The target is a DUF2019 domain-containing protein from Agromyces badenianii.

Target sequence: MAQDVEELVAQYRDLLVQRSMESARPSVANKLFDRNHAIHKILRESDEGRRAISGLMDDDVDAVRLAAAVHTLQWDPVAAERVLEDIETGPGLVAFDAKWTLREYRDGNLNLDW

Starting nanobody binder, numbered sequentially along the chain: EVQLVESGGGLVQPGGSLRLSCTASGMLLDIAAMGWYRQAPGNQRELAATITNSGIIAYADSVKGRFTISRDKNTVYLQMNSLKPEDTAVYYCHLIQLTASDEEEEYWGQGTQVTVSS

Modelled complex:
């Protein structure tokens, strides 16, 4: 069980890092995103998996921080919102995604069950 | 300038399906989000679905489980299943892009009519 979560969270992170490098190949980037989303749906079903995702809100890579915070909204919105608010103070597409996510979450439009 | 070209609207019976597509062209920068808004007669334009560059998705409560948004490069798709008369609206493609100074530029399509009628 713990070993399975450790392996899955490593894959979760690796997919986000790989996706961040695939801006020139959207079909590859979309597949990587879909795989990360599927792994998050597995991890979120246990306390250990949820803690593993939430720990990645401290990651060095902003794309990983962003995804971890978005997913953590489902079980610890106070912590997730703080991280998203921090990310949105920065530049570029990652900051826009954080700002946009907060707005849509607060409006009740964010759907993570797809 | 950015142009958004929509297709896939039409007339369908309740319970039917339609697939909308929208392709962006022109002076494209860093596309931050693409999506679909809809406006029924007498109503305000409302979100149907949107997807960000990172793949984060938002749906209106009224379409959850029935609509699926996806994006491939400069094209956004909306698969609409189990359509209801309440889904009758003009569906507008929406694009937000960022300039080099992180300013948001917003563009709208001309709209495509979706009519769900028995």
């Amino acid at each position: 069980m713990a070993q399975d979560v450790e392996e899955l969270v490593a894959q979760y992170r690796d997919l986000l890092v790989q996706r961040s490098m695939e801006s020139a190949r959207p079909s590859v980037a979309n597949k990587l995103f879909d795989r990360n989303h599927a792994i998050h749906k597995i991890l979120r079903e246990s306390d250990e998996g949820r803690r593993a995702i939430s720990g990645l809100m401290d990651d060095d890579v902003d794309a990983v921080r962003l995804a971890a915070a978005v997913h953590t909204l489902q079980w610890d919105p106070v912590a997730a919102e703080r991280v998203l608010e921090d990310i949105e103070t920065g530049p570029g597409l990652v900051a826009f995604d954080a700002k946009w996510t907060l707005r849509e979450y607060r409006d009740g439009n964010l759907n993570l069950d797809w | 300038e950015v142009q958004l070209v929509e297709s896939g609207g039409g007339l369908v019976q309740p319970g039917g399906s339609l697939r909308l597509s929208c392709t962006a062209s022109g002076m494209l920068l860093d596309i931050a989000a693409m999506g679909w808004y809809r406006q029924a007669p007498g109503n305000q334009r409302e979100l149907a679905a949107t997807i960000t560059n990172s793949g984060i998705i938002a749906y209106a409560d009224s379409v959850k489980g029935r609509f699926t948004i996806s994006r491939d490069k400069n094209t956004v798709y909306l698969q609409m299943n189990s359509l209801k008369p309440e889904d009758t609206a003009v569906y507008y493609c929406h694009l937000i892009q960022l300039t080099a100074s992180d300013e948001e530029e917003e563009y709208w399509g001309q709209g495509t009519q979706v009519t769900v009628s028995s």

All structures and outcomes here are computed predictions, and none is measured in an experiment.

## Variant 1

Changing binder alanine 32 to leucine in CDR1 and leucine 98 to tyrosine in CDR3 sharply decreases predicted affinity. Leu32 still rests against target Phe96, but Tyr98 keeps only Leu93 of the three target residues its predecessor touched, losing Gly92 and Phe96. The patch may be too tight for the added bulk, though neither replacement can be blamed alone. The starting design stays.

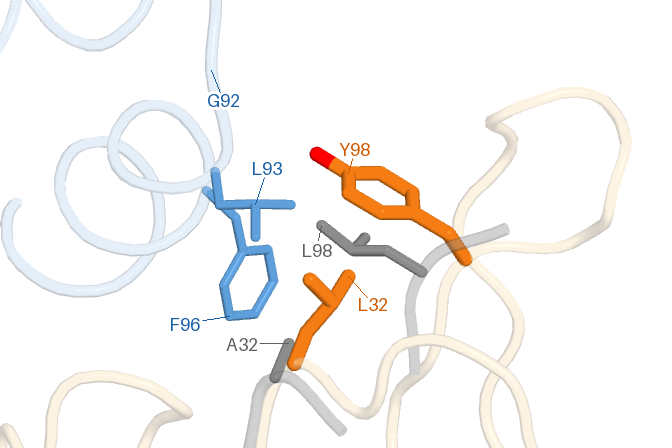
Leucine 98 to tyrosine and alanine 32 to leucine by target Gly92, Leu93 and Phe96, with old side chains gray, new ones orange and target residues blue. Here and below, any dashes link polar atoms that lie close in one sampled model; only those that persist from model to model count as bonds in the text.

## Variant 2

With isoleucine 31 to glycine in CDR1, the modelled interface deteriorates greatly, and the binder has no reliable placement. Ile31 only grazes target Leu93, so lost contact explains little. Its side chain may instead support the loop's shape, which flexible glycine would loosen.

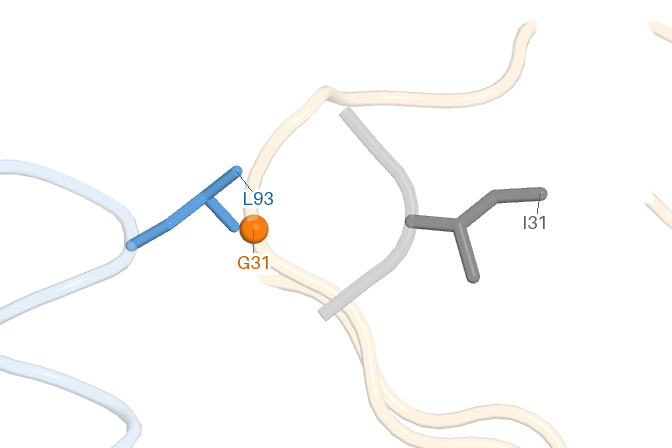
Isoleucine 31 to glycine near target Leu93, overlaid on the earlier pose.

## Variant 3

Replacing binder alanine 32 with lysine and glutamate 104 with lysine brings a large decrease in predicted affinity and leaves the binding position uncertain. Both original residues touch target Phe96, and the binder's Glu104, in CDR3, forms a salt bridge with target Lys99. Charge repulsion there, or a charge forced against the aromatic ring, could be responsible.

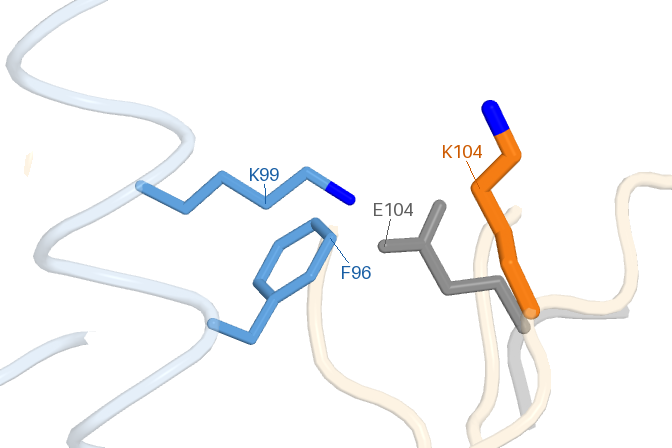
Glutamate 104 to lysine near target Phe96 and Lys99, overlaid on the earlier pose.

## Variant 4

Asparagine 53 to histidine and serine 54 to glycine, both in CDR2, improve the modelled interface. His53 stays against target Leu93 but lacks the earlier backbone hydrogen bond to Arg19. Gly54 keeps the backbone bond to target Asp97 while giving up serine's side-chain bond. These contacts do not explain the gain, although glycine may ease the loop's turn. Both replacements enter the best design so far.

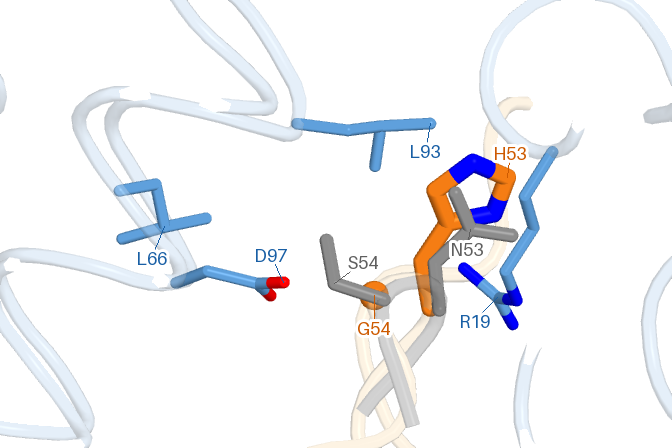
Serine 54 to glycine and asparagine 53 to histidine, with target Arg19, Leu93 and Asp97.

## Variant 5

When threonine 52 to phenylalanine joins isoleucine 56 to threonine in CDR2, predicted affinity decreases steeply. Phe52 reaches target Phe96, Trp100 and Glu104 but cannot make threonine's hydrogen bond to Asp97. Thr56 makes only glancing contacts where isoleucine lay against target Val70, Asp97, Trp100 and Leu110. The new ring apparently fails to offset these losses, and the pair is dropped.

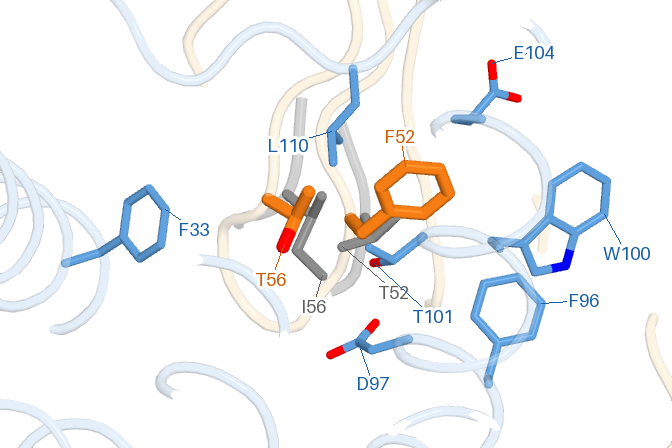
Isoleucine 56 to threonine and threonine 52 to phenylalanine, with target Asp97, Trp100 and Leu110.

## Variant 6

The modelled interface deteriorates with binder aspartate 30 to glutamate in CDR1 and glycine 54 to asparagine. Glu30 touches target Leu93 as before, while Asn54 adds hydrogen bonds to target Arg19 and Asp97. The extra bonds do not account for a worse result; they may not repay the cost of stripping water from polar groups.

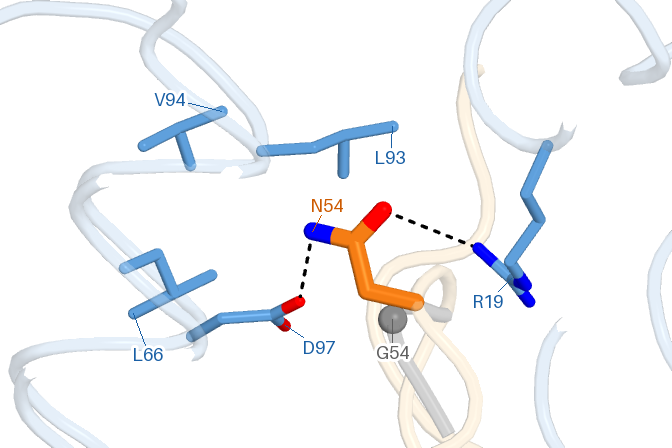
Glycine 54 to asparagine near target Arg19 and Asp97.

## Variant 7

Histidine 53 to valine, paired with aspartate 102 to serine in CDR3, decreases predicted affinity. Val53 retains target Leu93 and gains a backbone hydrogen bond to Arg19. Ser102, however, scarcely reaches target Pro91 and Gly92, whereas aspartate rested on the proline and hydrogen-bonded to the glycine's backbone. Losing that anchor is a plausible cause, though it is not tested separately.

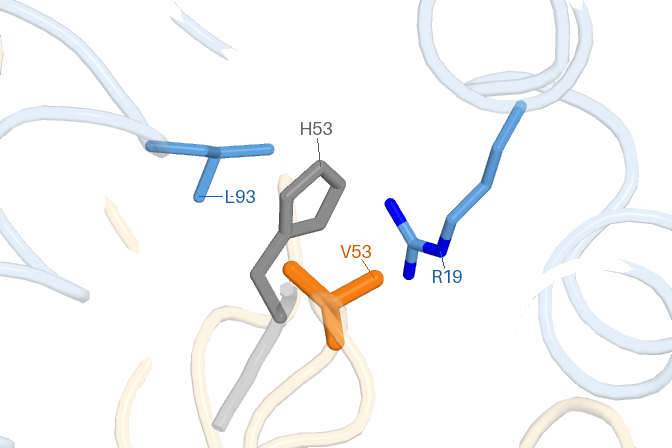
Histidine 53 to valine beside target Arg19 and Leu93.

## Variant 8

Histidine 53 to tyrosine and glycine 54 to phenylalanine leave predicted affinity essentially unchanged. Tyr53 keeps target Leu93 and adds a backbone bond to Arg19. Phe54 spreads over target Ala63, Leu66, Leu93 and Val94 while preserving the backbone bond to Asp97. A large ring evidently fits here, but the pair offers no net gain, so His53 and Gly54 remain.

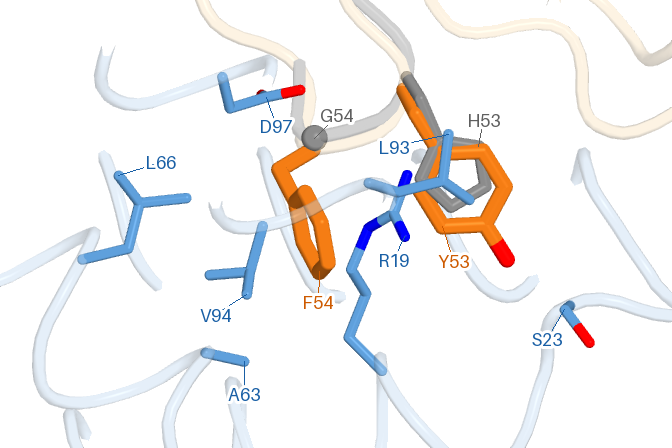
Glycine 54 to phenylalanine and histidine 53 to tyrosine, with target Arg19, Leu66, Leu93 and Asp97.

## Variant 9

Combining glycine 54 to aspartate with leucine 98 to phenylalanine makes the modelled interface deteriorate severely, with no dependable arrangement of the two proteins. Asp54 would bring a negative charge beside target Asp97, and Phe98 would put a rigid ring where leucine fits against target Gly92, Leu93 and Phe96. Either could disrupt the fit.

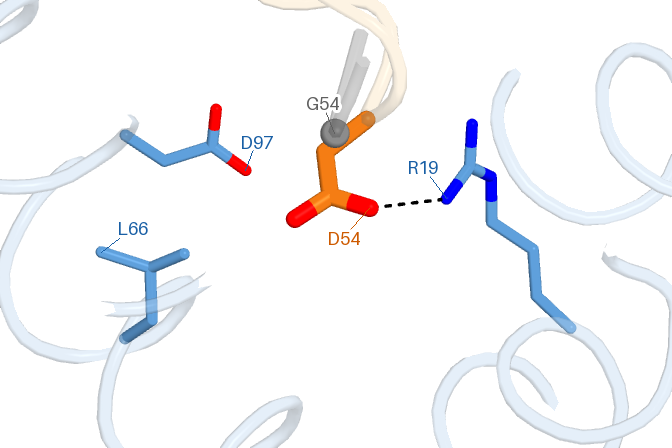
Glycine 54 to aspartate near target Arg19, Leu66 and Asp97.

## Variant 10

On its own, leucine 98 to arginine decreases predicted affinity. Like tyrosine earlier, arginine keeps target Leu93 but loses Gly92 and Phe96. Binder Asp102 also loses its hold on target Pro91 and Gly92. This suggests that leucine's compact, nonpolar shape suits the patch and helps seat the rest of CDR3.

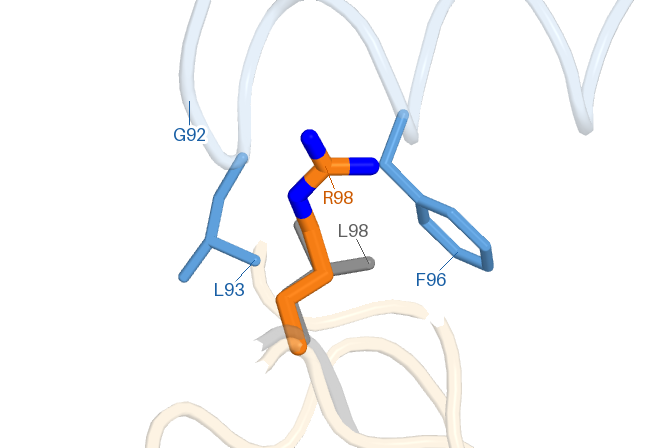
Leucine 98 to arginine by target Gly92, Leu93 and Phe96.

## Variant 11

Glycine 54 to valine causes a large deterioration of the modelled interface. Valine touches target Asp97, but the backbone hydrogen bond to it disappears, as does binder Ile56's contact with it. Size alone is an unlikely reason, since phenylalanine is accommodated. Valine branches close to the backbone, which may distort the turn that presents this bond.

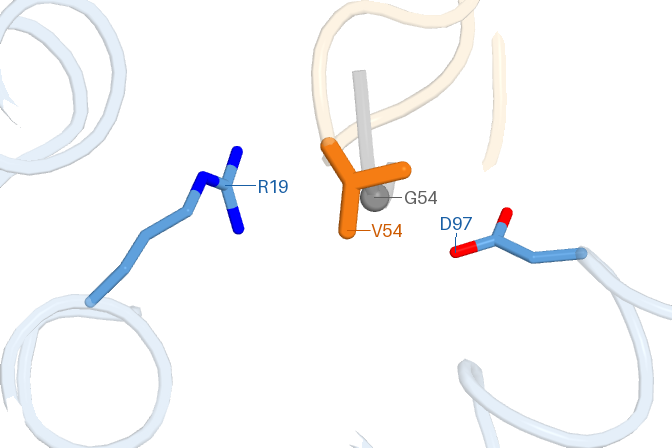
Glycine 54 to valine near target Arg19 and Asp97.

## Variant 12

With glycine 55 to arginine in CDR2, predicted affinity increases greatly. Glycine only brushed target Arg19 and Phe33, whereas arginine lies against Phe33 and Trp114 and forms a salt bridge with Asp34. Its long chain and charged tip seem well matched to aromatic rings beside an acid. Contact with target Trp100 also shifts, with binder Ile56 and Ala58 losing it and Ile96 gaining it. Arg55 joins the best design so far.

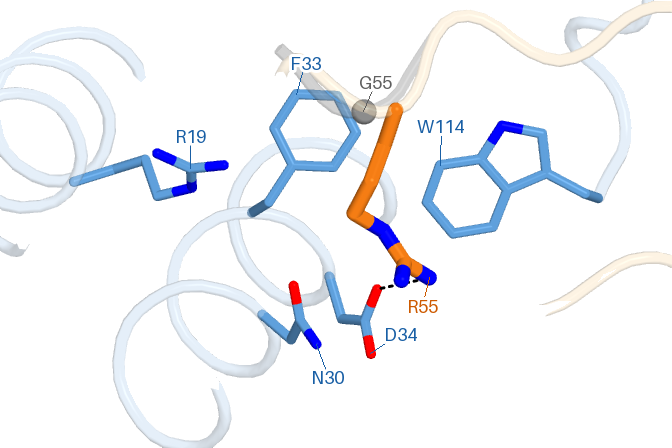
Glycine 55 to arginine, with target Phe33, Asp34 and Trp114.

## Variant 13

Predicted affinity decreases after arginine 55 to histidine and alanine 58 to arginine in CDR2. His55 keeps target Phe33 and hydrogen-bonds to target Asn30, but loses Asp34 and Trp114. Arg58 forms a salt bridge with target Glu104, yet the backbone bonds from binder Ile57 and Tyr59 to target Asn111 and Asn109 vanish. The new bridge seems too little compensation.

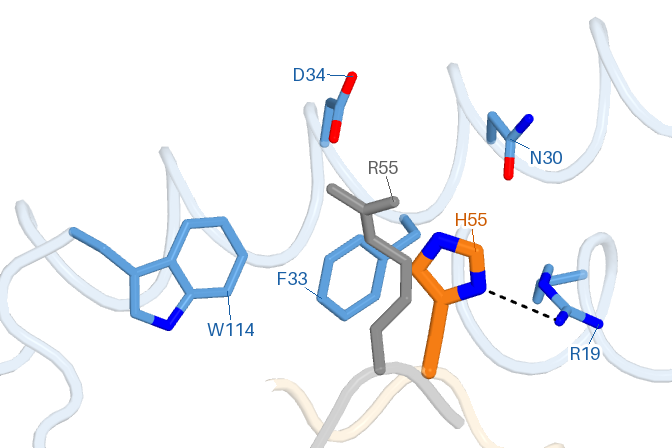
Arginine 55 to histidine, with target Asn30, Phe33, Asp34 and Trp114.

## Variant 14

Binder aspartate 30 to asparagine and alanine 33 to valine, both in CDR1, improve the modelled interface. Their partners are unchanged, with position 30 against target Leu93 and position 33 against Phe96 and Trp100. Valine may fill the space by the rings more fully, and a neutral amide may suit the leucine better than an acid. Their shares cannot be separated, and both are carried forward.

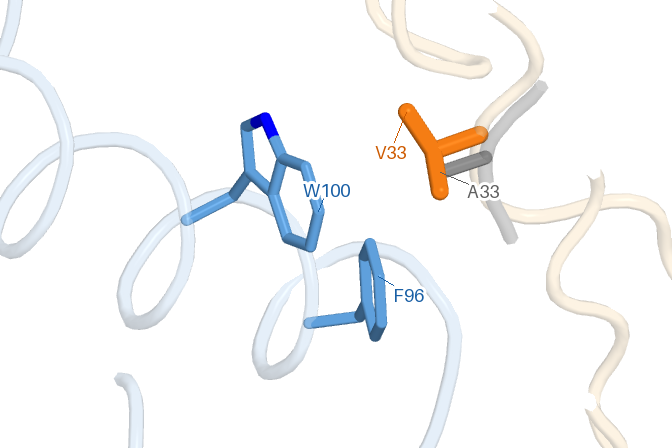
Alanine 33 to valine against target Phe96 and Trp100.

## Variant 15

Threonine 50 to asparagine in CDR2, together with arginine 55 to leucine, decreases predicted affinity sharply. Asn50 still touches target Trp100 but lacks the hydrogen bond that threonine makes in the best design so far. Leu55 contacts target Asn30 and Phe33, giving up Trp114 and the Asp34 salt bridge. Binder Ile56 also slips from target Val70 and Thr101, suggesting a wider loosening of the loop.

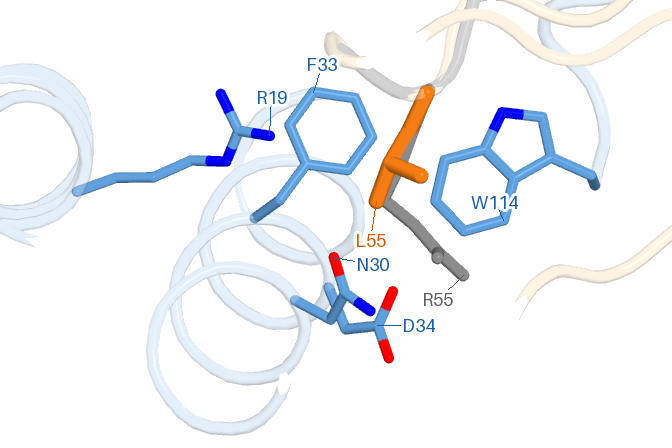
Arginine 55 to leucine, with target Asn30, Phe33, Asp34 and Trp114.

## Variant 16

With isoleucine 57 to arginine in CDR2 and aspartate 102 to glycine, the modelled interface deteriorates. Arg57 preserves the backbone bond to target Asn111 and the contact with Trp114, but binder Arg55 loses both Asp34 and Trp114, perhaps displaced by the nearby positive charge. Gly102 has no lasting contact with the target. Either loss could matter, and neither replacement is kept.

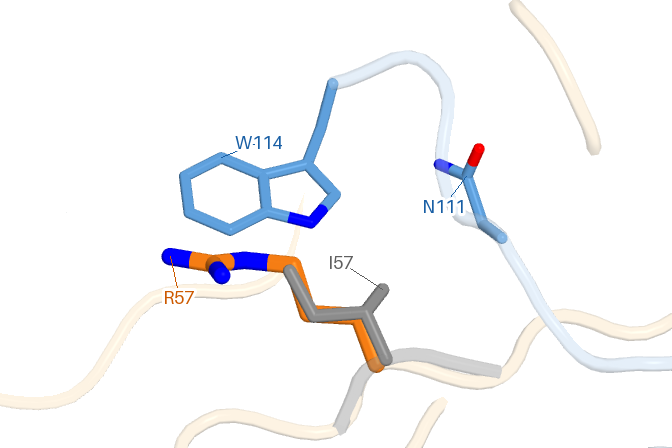
Isoleucine 57 to arginine beside target Asn111 and Trp114.

## What the predictions favor

The best design overall is variant 14, with a confidently modelled interface and much higher predicted affinity than the start. Its replacements are Asn30, Val33, His53, Gly54 and Arg55.

Final sequence: EVQLVESGGGLVQPGGSLRLSCTASGMLLNIAVMGWYRQAPGNQRELAATITHGRIIAYADSVKGRFTISRDKNTVYLQMNSLKPEDTAVYYCHLIQLTASDEEEEYWGQGTQVTVSS

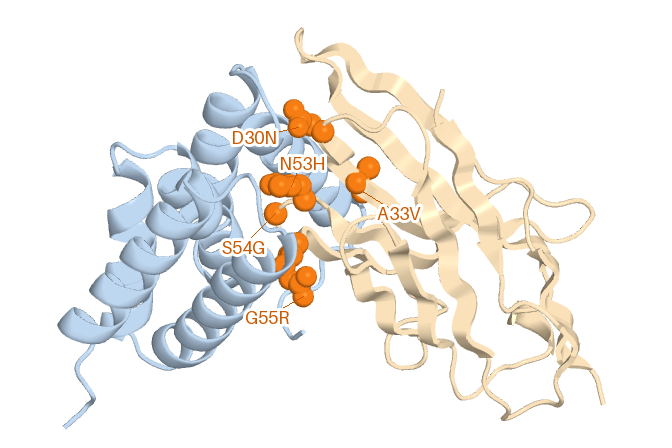
The final complex, with the target pale blue, the binder pale orange and side chains that differ from the start as orange spheres.

The predictions favor compact, nonpolar binder side chains over target Leu93, Phe96 and Trp100, supplied by Ala32, Val33, Ile96 and Leu98. In CDR2, the clearest single gain is arginine at 55, spanning target Phe33, Asp34 and Trp114. The favored loop also has threonines at 50 and 52 bonding to target Trp100 and Asp97, isoleucine at 56 against Val70, and a backbone bond from 54 to Asp97. Backbone pairing of binder residues 57 and 59 with target Asn111 and Asn109 extends the interface. In CDR3, acids at 102 and 104 engage the target's Gly92 backbone and Lys99.

The predictions argue most directly against glycine at 31, valine at 54 and arginine at 98. Paired replacements also caution against larger residues at 32, aromatic rings at 98, aspartate at 54, and removing Arg55 or either CDR3 acid. Extra contacts alone do not reliably raise predicted affinity.